The target is a bacterial HTH arsR-type domain-containing protein.

Target sequence: MHAQVCSVLSNAKRLEIIGLLREGEKTAGDLTKEMGIPKANVSQQLTVLRDKGILTSRREGRRIYYRLSFPKMLKAYDLLRQVLLERLQEQGDAAALIRGKSHE

Starting minibinder: GEEEEEDEGFSEKEARFLAELFEEFAGILFEILSPEQREEFQEIAEEAEGNPAMALLLILMVKEFFGIIDPRLGRRAERTRRRVERRIEEEQ

This is the structural model for those sequences.
Amino acid sequence: MHAQVCSVLSNAKRLEIIGLLREGEKTAGDLTKEMGIPKANVSQQLTVLRDKGILTSRREGRRIYYRLSFPKMLKAYDLLRQVLLERLQEQGDAAALIRGKSHE
Amino acid sequence: GEEEEEDEGFSEKEARFLAELFEEFAGILFEILSPEQREEFQEIAEEAEGNPAMALLLILMVKEFFGIIDPRLGRRAERTRRRVERRIEEEQ
């Protein structure tokens, strides 16, 4: 019970899947190609995320397309990514300043 | 009694765990958000208040970003997760 939820929280591959789906729906094959891990592993992660309601899927012909269940969360992902980039830029600027004293 | 059903994928205990963990992570996140960003995140977070799947998704996103921004925040997030988990288990 708690172990299933905790397992989802501790698996970086599931987080990567969520990030890739920000751009739109994808098949398991698309995700496998982009993540560079075995398709069985990707399929396992997708099953867990769909079972928990984080993803939904639709069938189109012989392909299954996955997407985030809550499109509003794309705004959250984008906001967090913007904050991350601002924070990393600030850290990089501070580090460059320290190194710049050595170079400049 | 037997109120912990797993219909729709989350038990009552899991939903409480996620709600409490989300509140803790939102608090940490607000330490680094601007006031404008806090308002934007709050509007999104209100949708998660009763939707454990949304809460789990937001927690995943925020936990990933903590780990990338600062390893100390990543470790703080993991300690927080374990503390909330223990507290929910003790209420059983």
């Amino acid at each position: 019970m708690h172990a299933q939820v905790c397992s989802v929280l501790s698996n970086a591959k599931r987080l990567e899947i969520i990030g890739l789906l920000r751009e739109g729906e994808k098949t398991a094959g698309d995700l496998t190609k982009e993540m560079g891990i075995p398709k069985a592993n990707v399929s396992q992660q997708l099953t867990v995320l769909r079972d928990k309601g984080i993803l939904t899927s639709r069938r189109e012909g012989r392909r299954i397309y996955y997407r985030l269940s809550f499109p509003k969360m794309l705004k959250a992902y984008d906001l967090l990514r913007q904050v991350l980039l601002e924070r990393l830029q600030e850290q990089g600027d501070a580090a460059a300043l320290i190194r710049g004293k050595s170079h400049e | 009694g037997e109120e912990e059903e797993e219909d729709e994928g989350f038990s009552e205990k899991e939903a409480r765990f996620l709600a409490e963990l989300f509140e803790e992570f939102a608090g940490i996140l607000f330490e680094i958000l601007s006031p404008e960003q806090r308002e934007e995140f709050q509007e999104i977070a209100e949708e998660a208040e009763g939707n454990p799947a949304m809460a789990l998704l937001l927690i995943l996103m925020v936990k990933e970003f903590f780990g990338i921004i600062d390893p100390r925040l990543g470790r703080r997030a993991e300690r927080t997760r374990r503390r909330v988990e223990r507290r929910i288990e003790e209420e059983q």

All structures and binding outcomes here are computed predictions, untested by experiment.

## Design 1

Does the I32L+R81Q variant bind the target more tightly than its parent, the starting minibinder?

No, it is predicted to bind about as tightly. Binder position 32 only grazes target V83 and R87 with either side chain. Q81 gives up the arginine's contact with target L9, apparently at little cost. The parent stays.

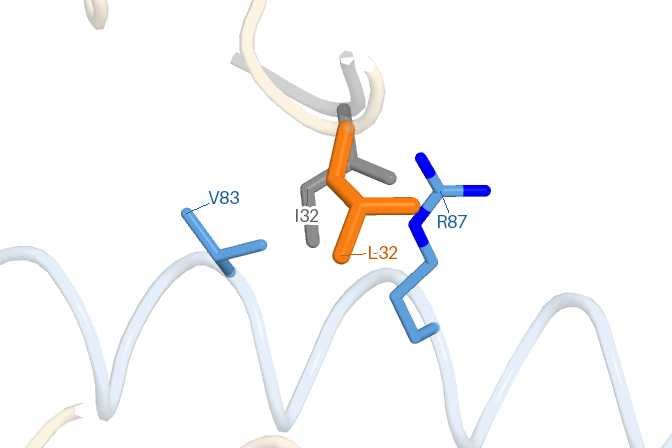
I32L beside target V83 and R87, with the old side chain gray, the new one orange and target residues blue. The close-ups each come from a single predicted structure, whose polar contacts are dashed; some don't hold up in repeat predictions, and the text doesn't count them.

## Design 2

I'm tempted to drop E6R+A53L from the panel. Would that mean missing a better binder?

No, drop it; predicted binding declines. Binder position 6 has no lasting contact either way, and L53 meets target F70 as alanine did. However, the binder shifts, losing its Q37 hydrogen bond to target E86 and its L58 contact with target M73. Leucine may be too bulky here, though it is not tested alone.

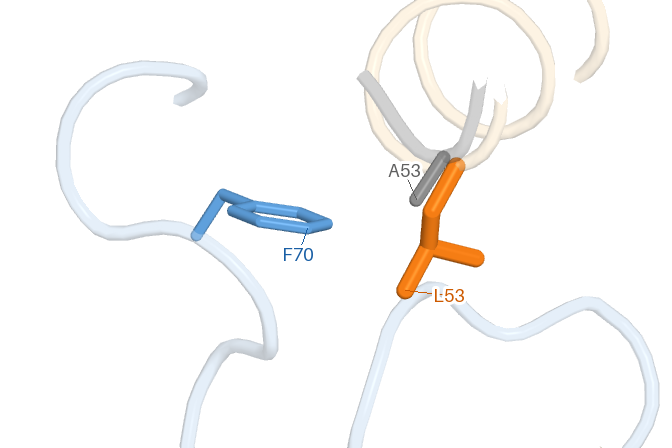
A53L beside target F70, with the parent overlaid on the new pose.

## Design 3

Would E40S+L56D be considered an affinity-maturing change?

No, it erodes predicted affinity. Binder L56 nestles against target V8, L9 and I54, whereas aspartate holds none of them, and S40 keeps only a faint contact with target L79. A charge facing a hydrophobic patch is the likelier problem. Neither substitution is kept.

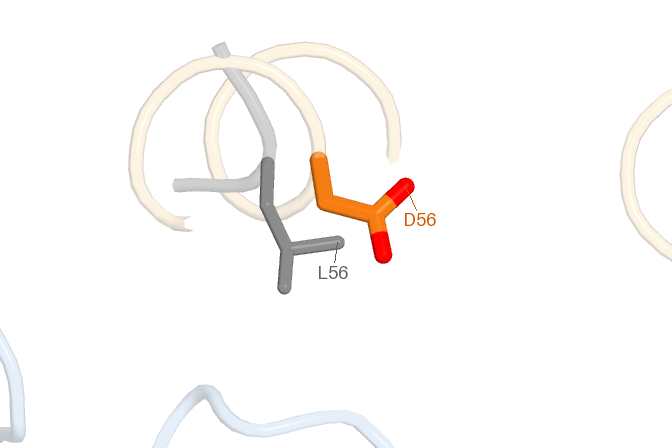
L56D, with the parent overlaid on the new pose and no target residue near enough to draw.

## Design 4

I'm planning to introduce E64V. What happens to binding?

Predicted binding increases. In the binder's third helix, E64 rests against target L15; valine keeps that contact and adds target A12. A compact, uncharged side chain probably suits this nonpolar surface better, even though binder M61 loses target M73. This design becomes the parent.

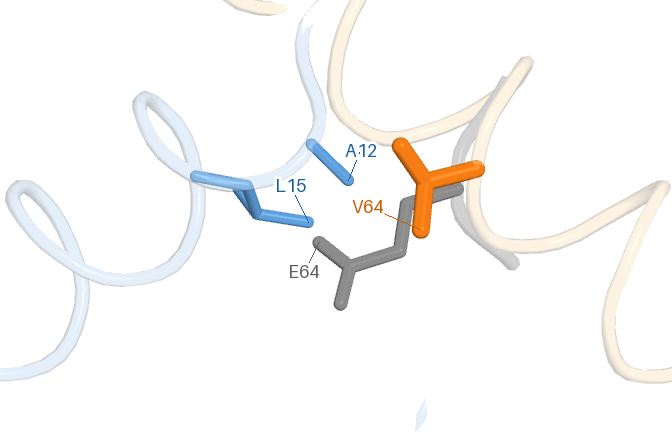
E64V beside target A12 and L15.

## Design 5

Does L29W+E40I+E47L bind more tightly than the parent?

No, it is predicted to bind far less tightly. Binder W29 trades target L80 for V83, which I40 also reaches, and L47 cannot form the glutamate's salt bridge with target K75. The binder shifts, and its I44 and L58 lose target M73. Added bulk or the lost charge pair could be responsible. The parent stays.

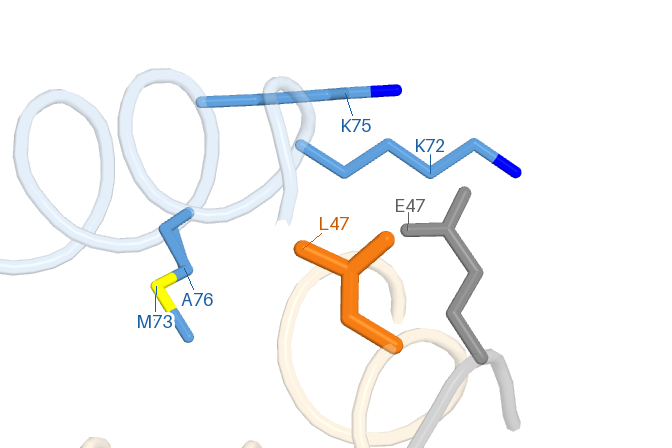
E47L among target K72, M73, K75 and A76.

## Design 6

Would dropping E14S+E47D from the panel mean missing a better binder?

No, it is expected to bind about the same, and is not kept. Binder S14 loses target H2, V5 and the salt bridge to K52. The shorter D47 retains target K72 but loses M73 and the bridge to K75. Both bridges seem dispensable, perhaps because water competes for these charges.

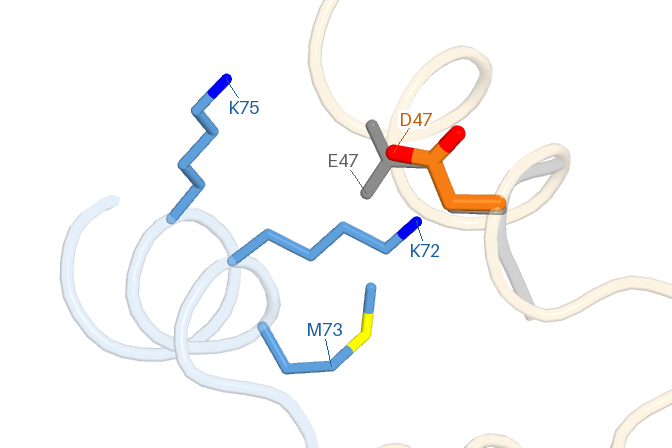
E47D near target K72, M73 and K75.

## Design 7

Would M54E+M61L+I69W count as affinity maturation?

No, modelled affinity falls, so the parent stays. Binder E54 keeps target F70 but loses M73, L61 exchanges target A76 for L15, and W69 adds target V83. Putting a charge against the hydrophobic F70 may be costly, but the three effects cannot be separated.

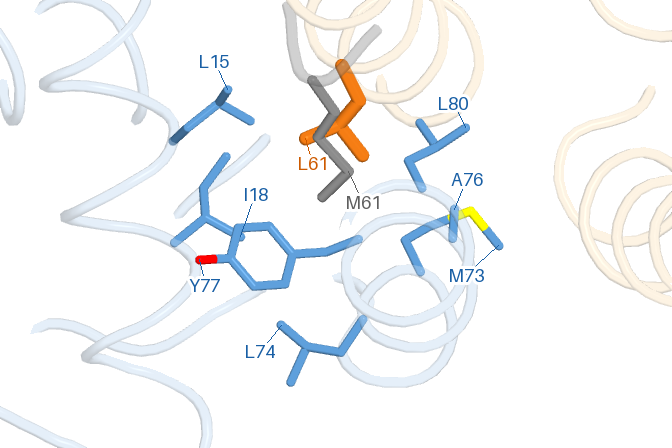
M61L amid target residues including L15, A76 and Y77.

## Design 8

I'm planning to introduce E47G+A53L+V64I. What happens to binding?

Predicted binding drops sharply, and the design is discarded. In the parent, E47 pairs with target K75, A53 sits against target G53 and F70, and V64 meets target A12 and L15. The variant cannot be placed reliably, so its contacts are unknown. A53L appears in a second weaker design, suggesting crowding, though glycine could also loosen the binder's second helix.

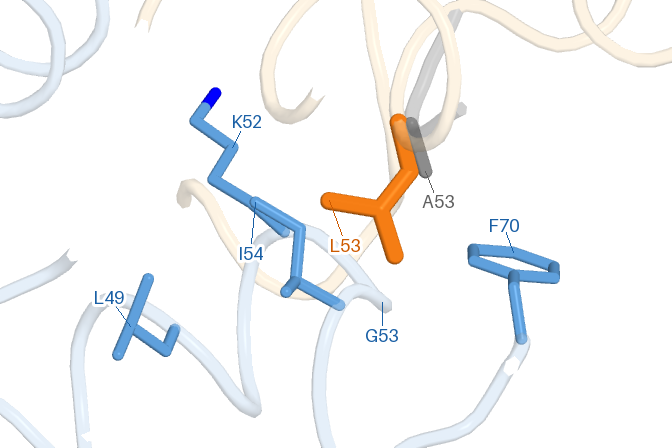
A53L laid onto the parent's pose, near target L49, K52, G53, I54 and F70.

## Design 9

Does the L33T variant bind more tightly than the parent?

No, just as tightly by prediction. Either side chain in this binder loop touches target V83, so leucine's extra size seems unnecessary. Elsewhere, changes such as a hydrogen bond from binder K63 to the backbone of target L9 bring no net gain. The parent stays.

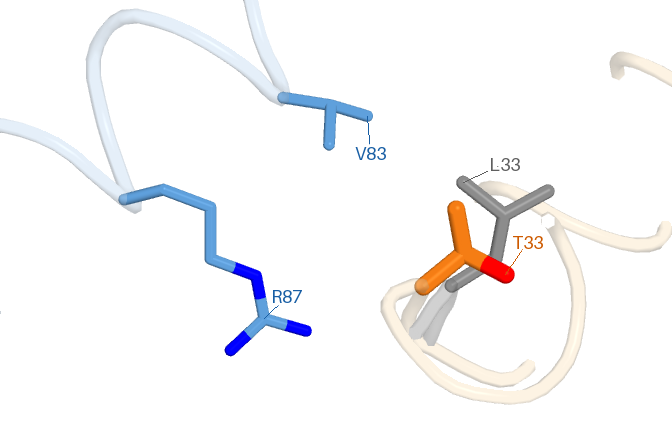
L33T beside target V83 and R87.

## Design 10

I'm tempted to drop L21F+L58T. Would I miss a better binder?

No, drop it; predicted binding declines steeply. The parent's L21 brushes target L9, and its L58 lies against target M73. No dependable bound arrangement emerges for the variant, so contacts cannot explain the result. A larger ring and a polar threonine might disturb the packing between the binder's own helices.

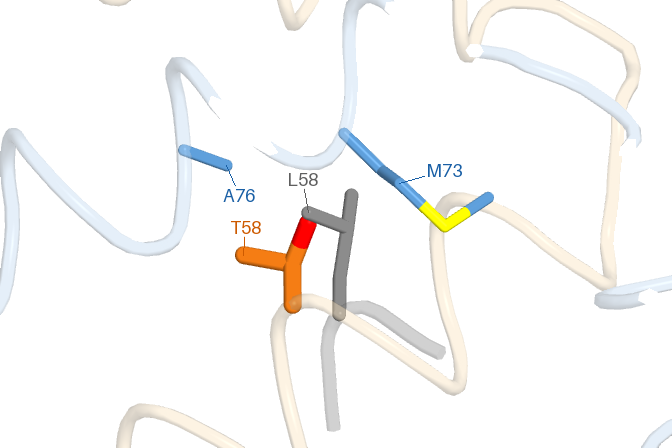
L58T near target M73 and A76.

## Design 11

Would E14D+K63Y be an affinity-maturing change?

No, it erodes computed affinity and is set aside. Binder D14 loses target H2, V5 and K52, while position 63 moves from skimming target L9 to skimming N11. E14S loses the same contacts in Design 6 without an overall penalty, so suspicion falls on the tyrosine or on aspartate's poor fit to helices.

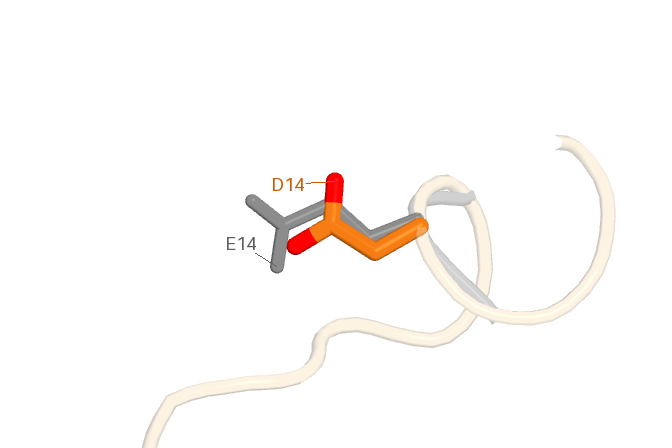
E14D, with the parent overlaid on the new pose and no target residue within drawing range.

## Design 12

What happens to binding if I introduce F10N?

Predicted binding decreases. From a binder loop, F10 leans on target V5 and K52, whereas asparagine makes no lasting contact. The ring probably covers the valine and the lysine's hydrocarbon stem in a way a small amide cannot. F10 stays.

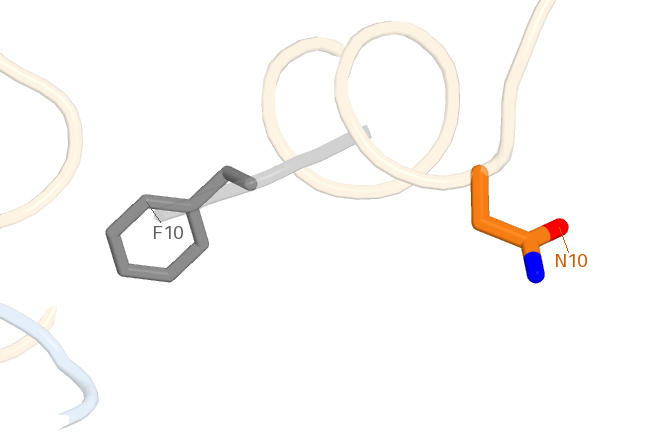
F10N, with the parent overlaid on the new pose and no target residue close enough to show.

## Design 13

Does E2P+G9L bind more tightly than the parent?

Yes, it is predicted to bind more tightly. Binder position 2 has no stable target contact before or after. G9 grazes only target K52, while leucine lightly touches D51 and G53 too, and binder V64 gains target N11. Wider coverage may help, although proline could also contribute. This design becomes the parent, retaining E64V.

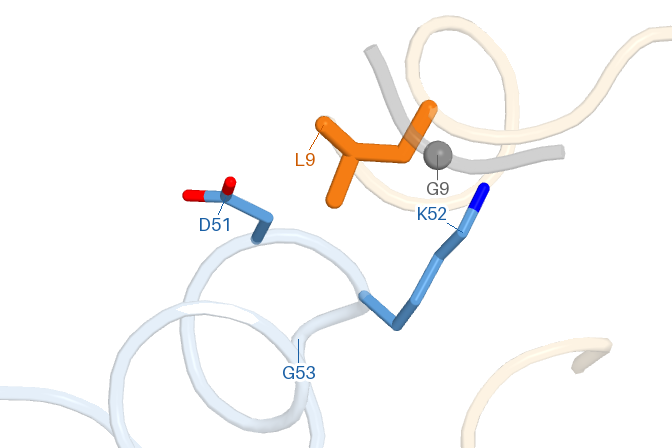
G9L beside target D51, K52 and G53.

## Design 14

If I drop E6S+A26V+E40A from the panel, would I miss a better binder?

Yes, keep it; predicted binding improves. Binder positions 6 and 26 have no lasting target contact in either form. E40 brushes target K75 and L79, and alanine brushes only L79. These contacts do not explain the gain. All three substitutions pass into the new parent.

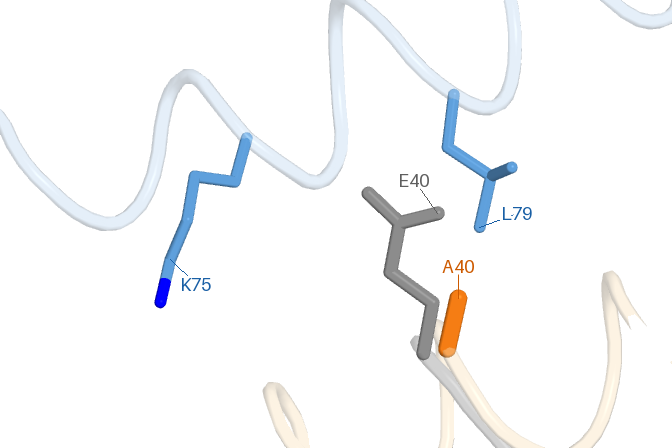
E40A near target K75 and L79.

## Design 15

Would I68R be considered affinity-maturing?

No, predicted affinity stays flat, and the parent is unchanged. Both side chains rest on target L84, so arginine's long hydrocarbon stem can probably stand in for isoleucine.

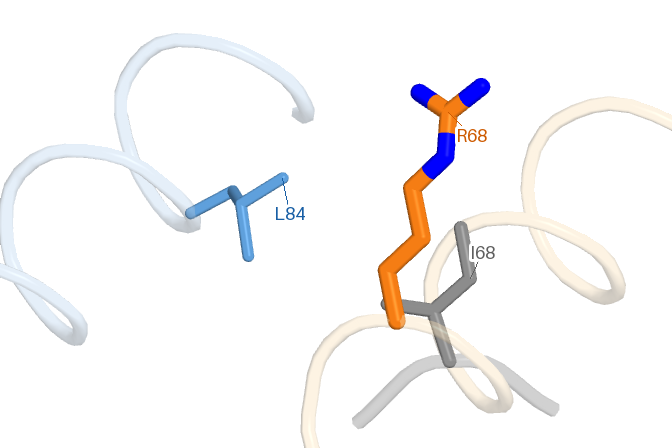
I68R beside target L84.

## Design 16

I'm planning to introduce F10Y+E24R+I69Y. What happens to binding?

Predicted binding stays put. Binder Y10 still lies against target K52 and adds a hydrogen bond to its backbone. Y69 keeps target L84 and R87, adding a backbone hydrogen bond with the latter, while binder position 24 remains without stable contact. The new bonds may merely replace bonds to water. The parent stays.

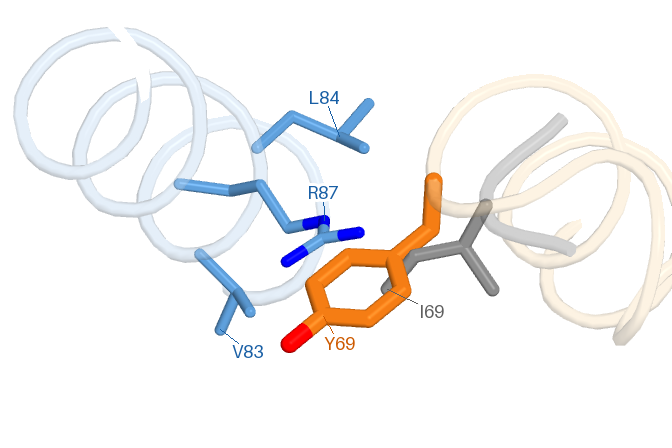
I69Y near target V83, L84 and R87.

## What this target wants

The best overall is Design 14, carrying E2P+E6S+G9L+A26V+E40A+E64V. It is predicted to bind far better than the starting minibinder, with a confidently modelled interface.

Final sequence: GPEEESDELFSEKEARFLAELFEEFVGILFEILSPEQREAFQEIAEEAEGNPAMALLLILMVKVFFGIIDPRLGRRAERTRRRVERRIEEEQ

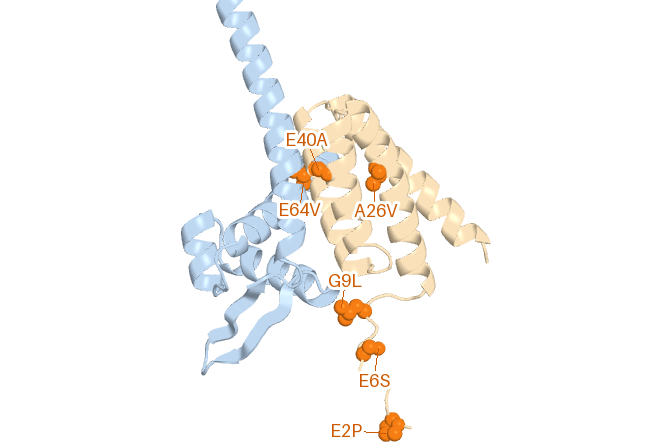
The final complex, with the target pale blue, the binder pale orange and side chains that differ from the start as orange spheres.

The predictions favor a mostly hydrophobic face centred on the binder's third helix. Binder A53, M54, L56, L57 and L58 cover the area around target I54, F70 and M73. Binder M61 and V64 meet target L15, and binder F65, I68 and I69 gather around target L84. From the second helix, Q37 and F41 cover target L79, while I44 lies on target M73, K75 and A76.

Single substitutions give the clearest guidance: the predictions prefer a compact nonpolar residue at binder position 64 and an aromatic ring at 10, while tolerating threonine at 33 and arginine at 68. Combined substitutions suggest, less firmly, keeping 53 small, keeping 54, 56 and 58 hydrophobic, and placing leucine at 9.

They argue against acidic residues at binder positions 54 and 56, and possibly against large rings at 21, 29 and 63. Peripheral salt bridges and extra hydrogen bonds appear to matter less to predicted binding than a well-fitted nonpolar surface.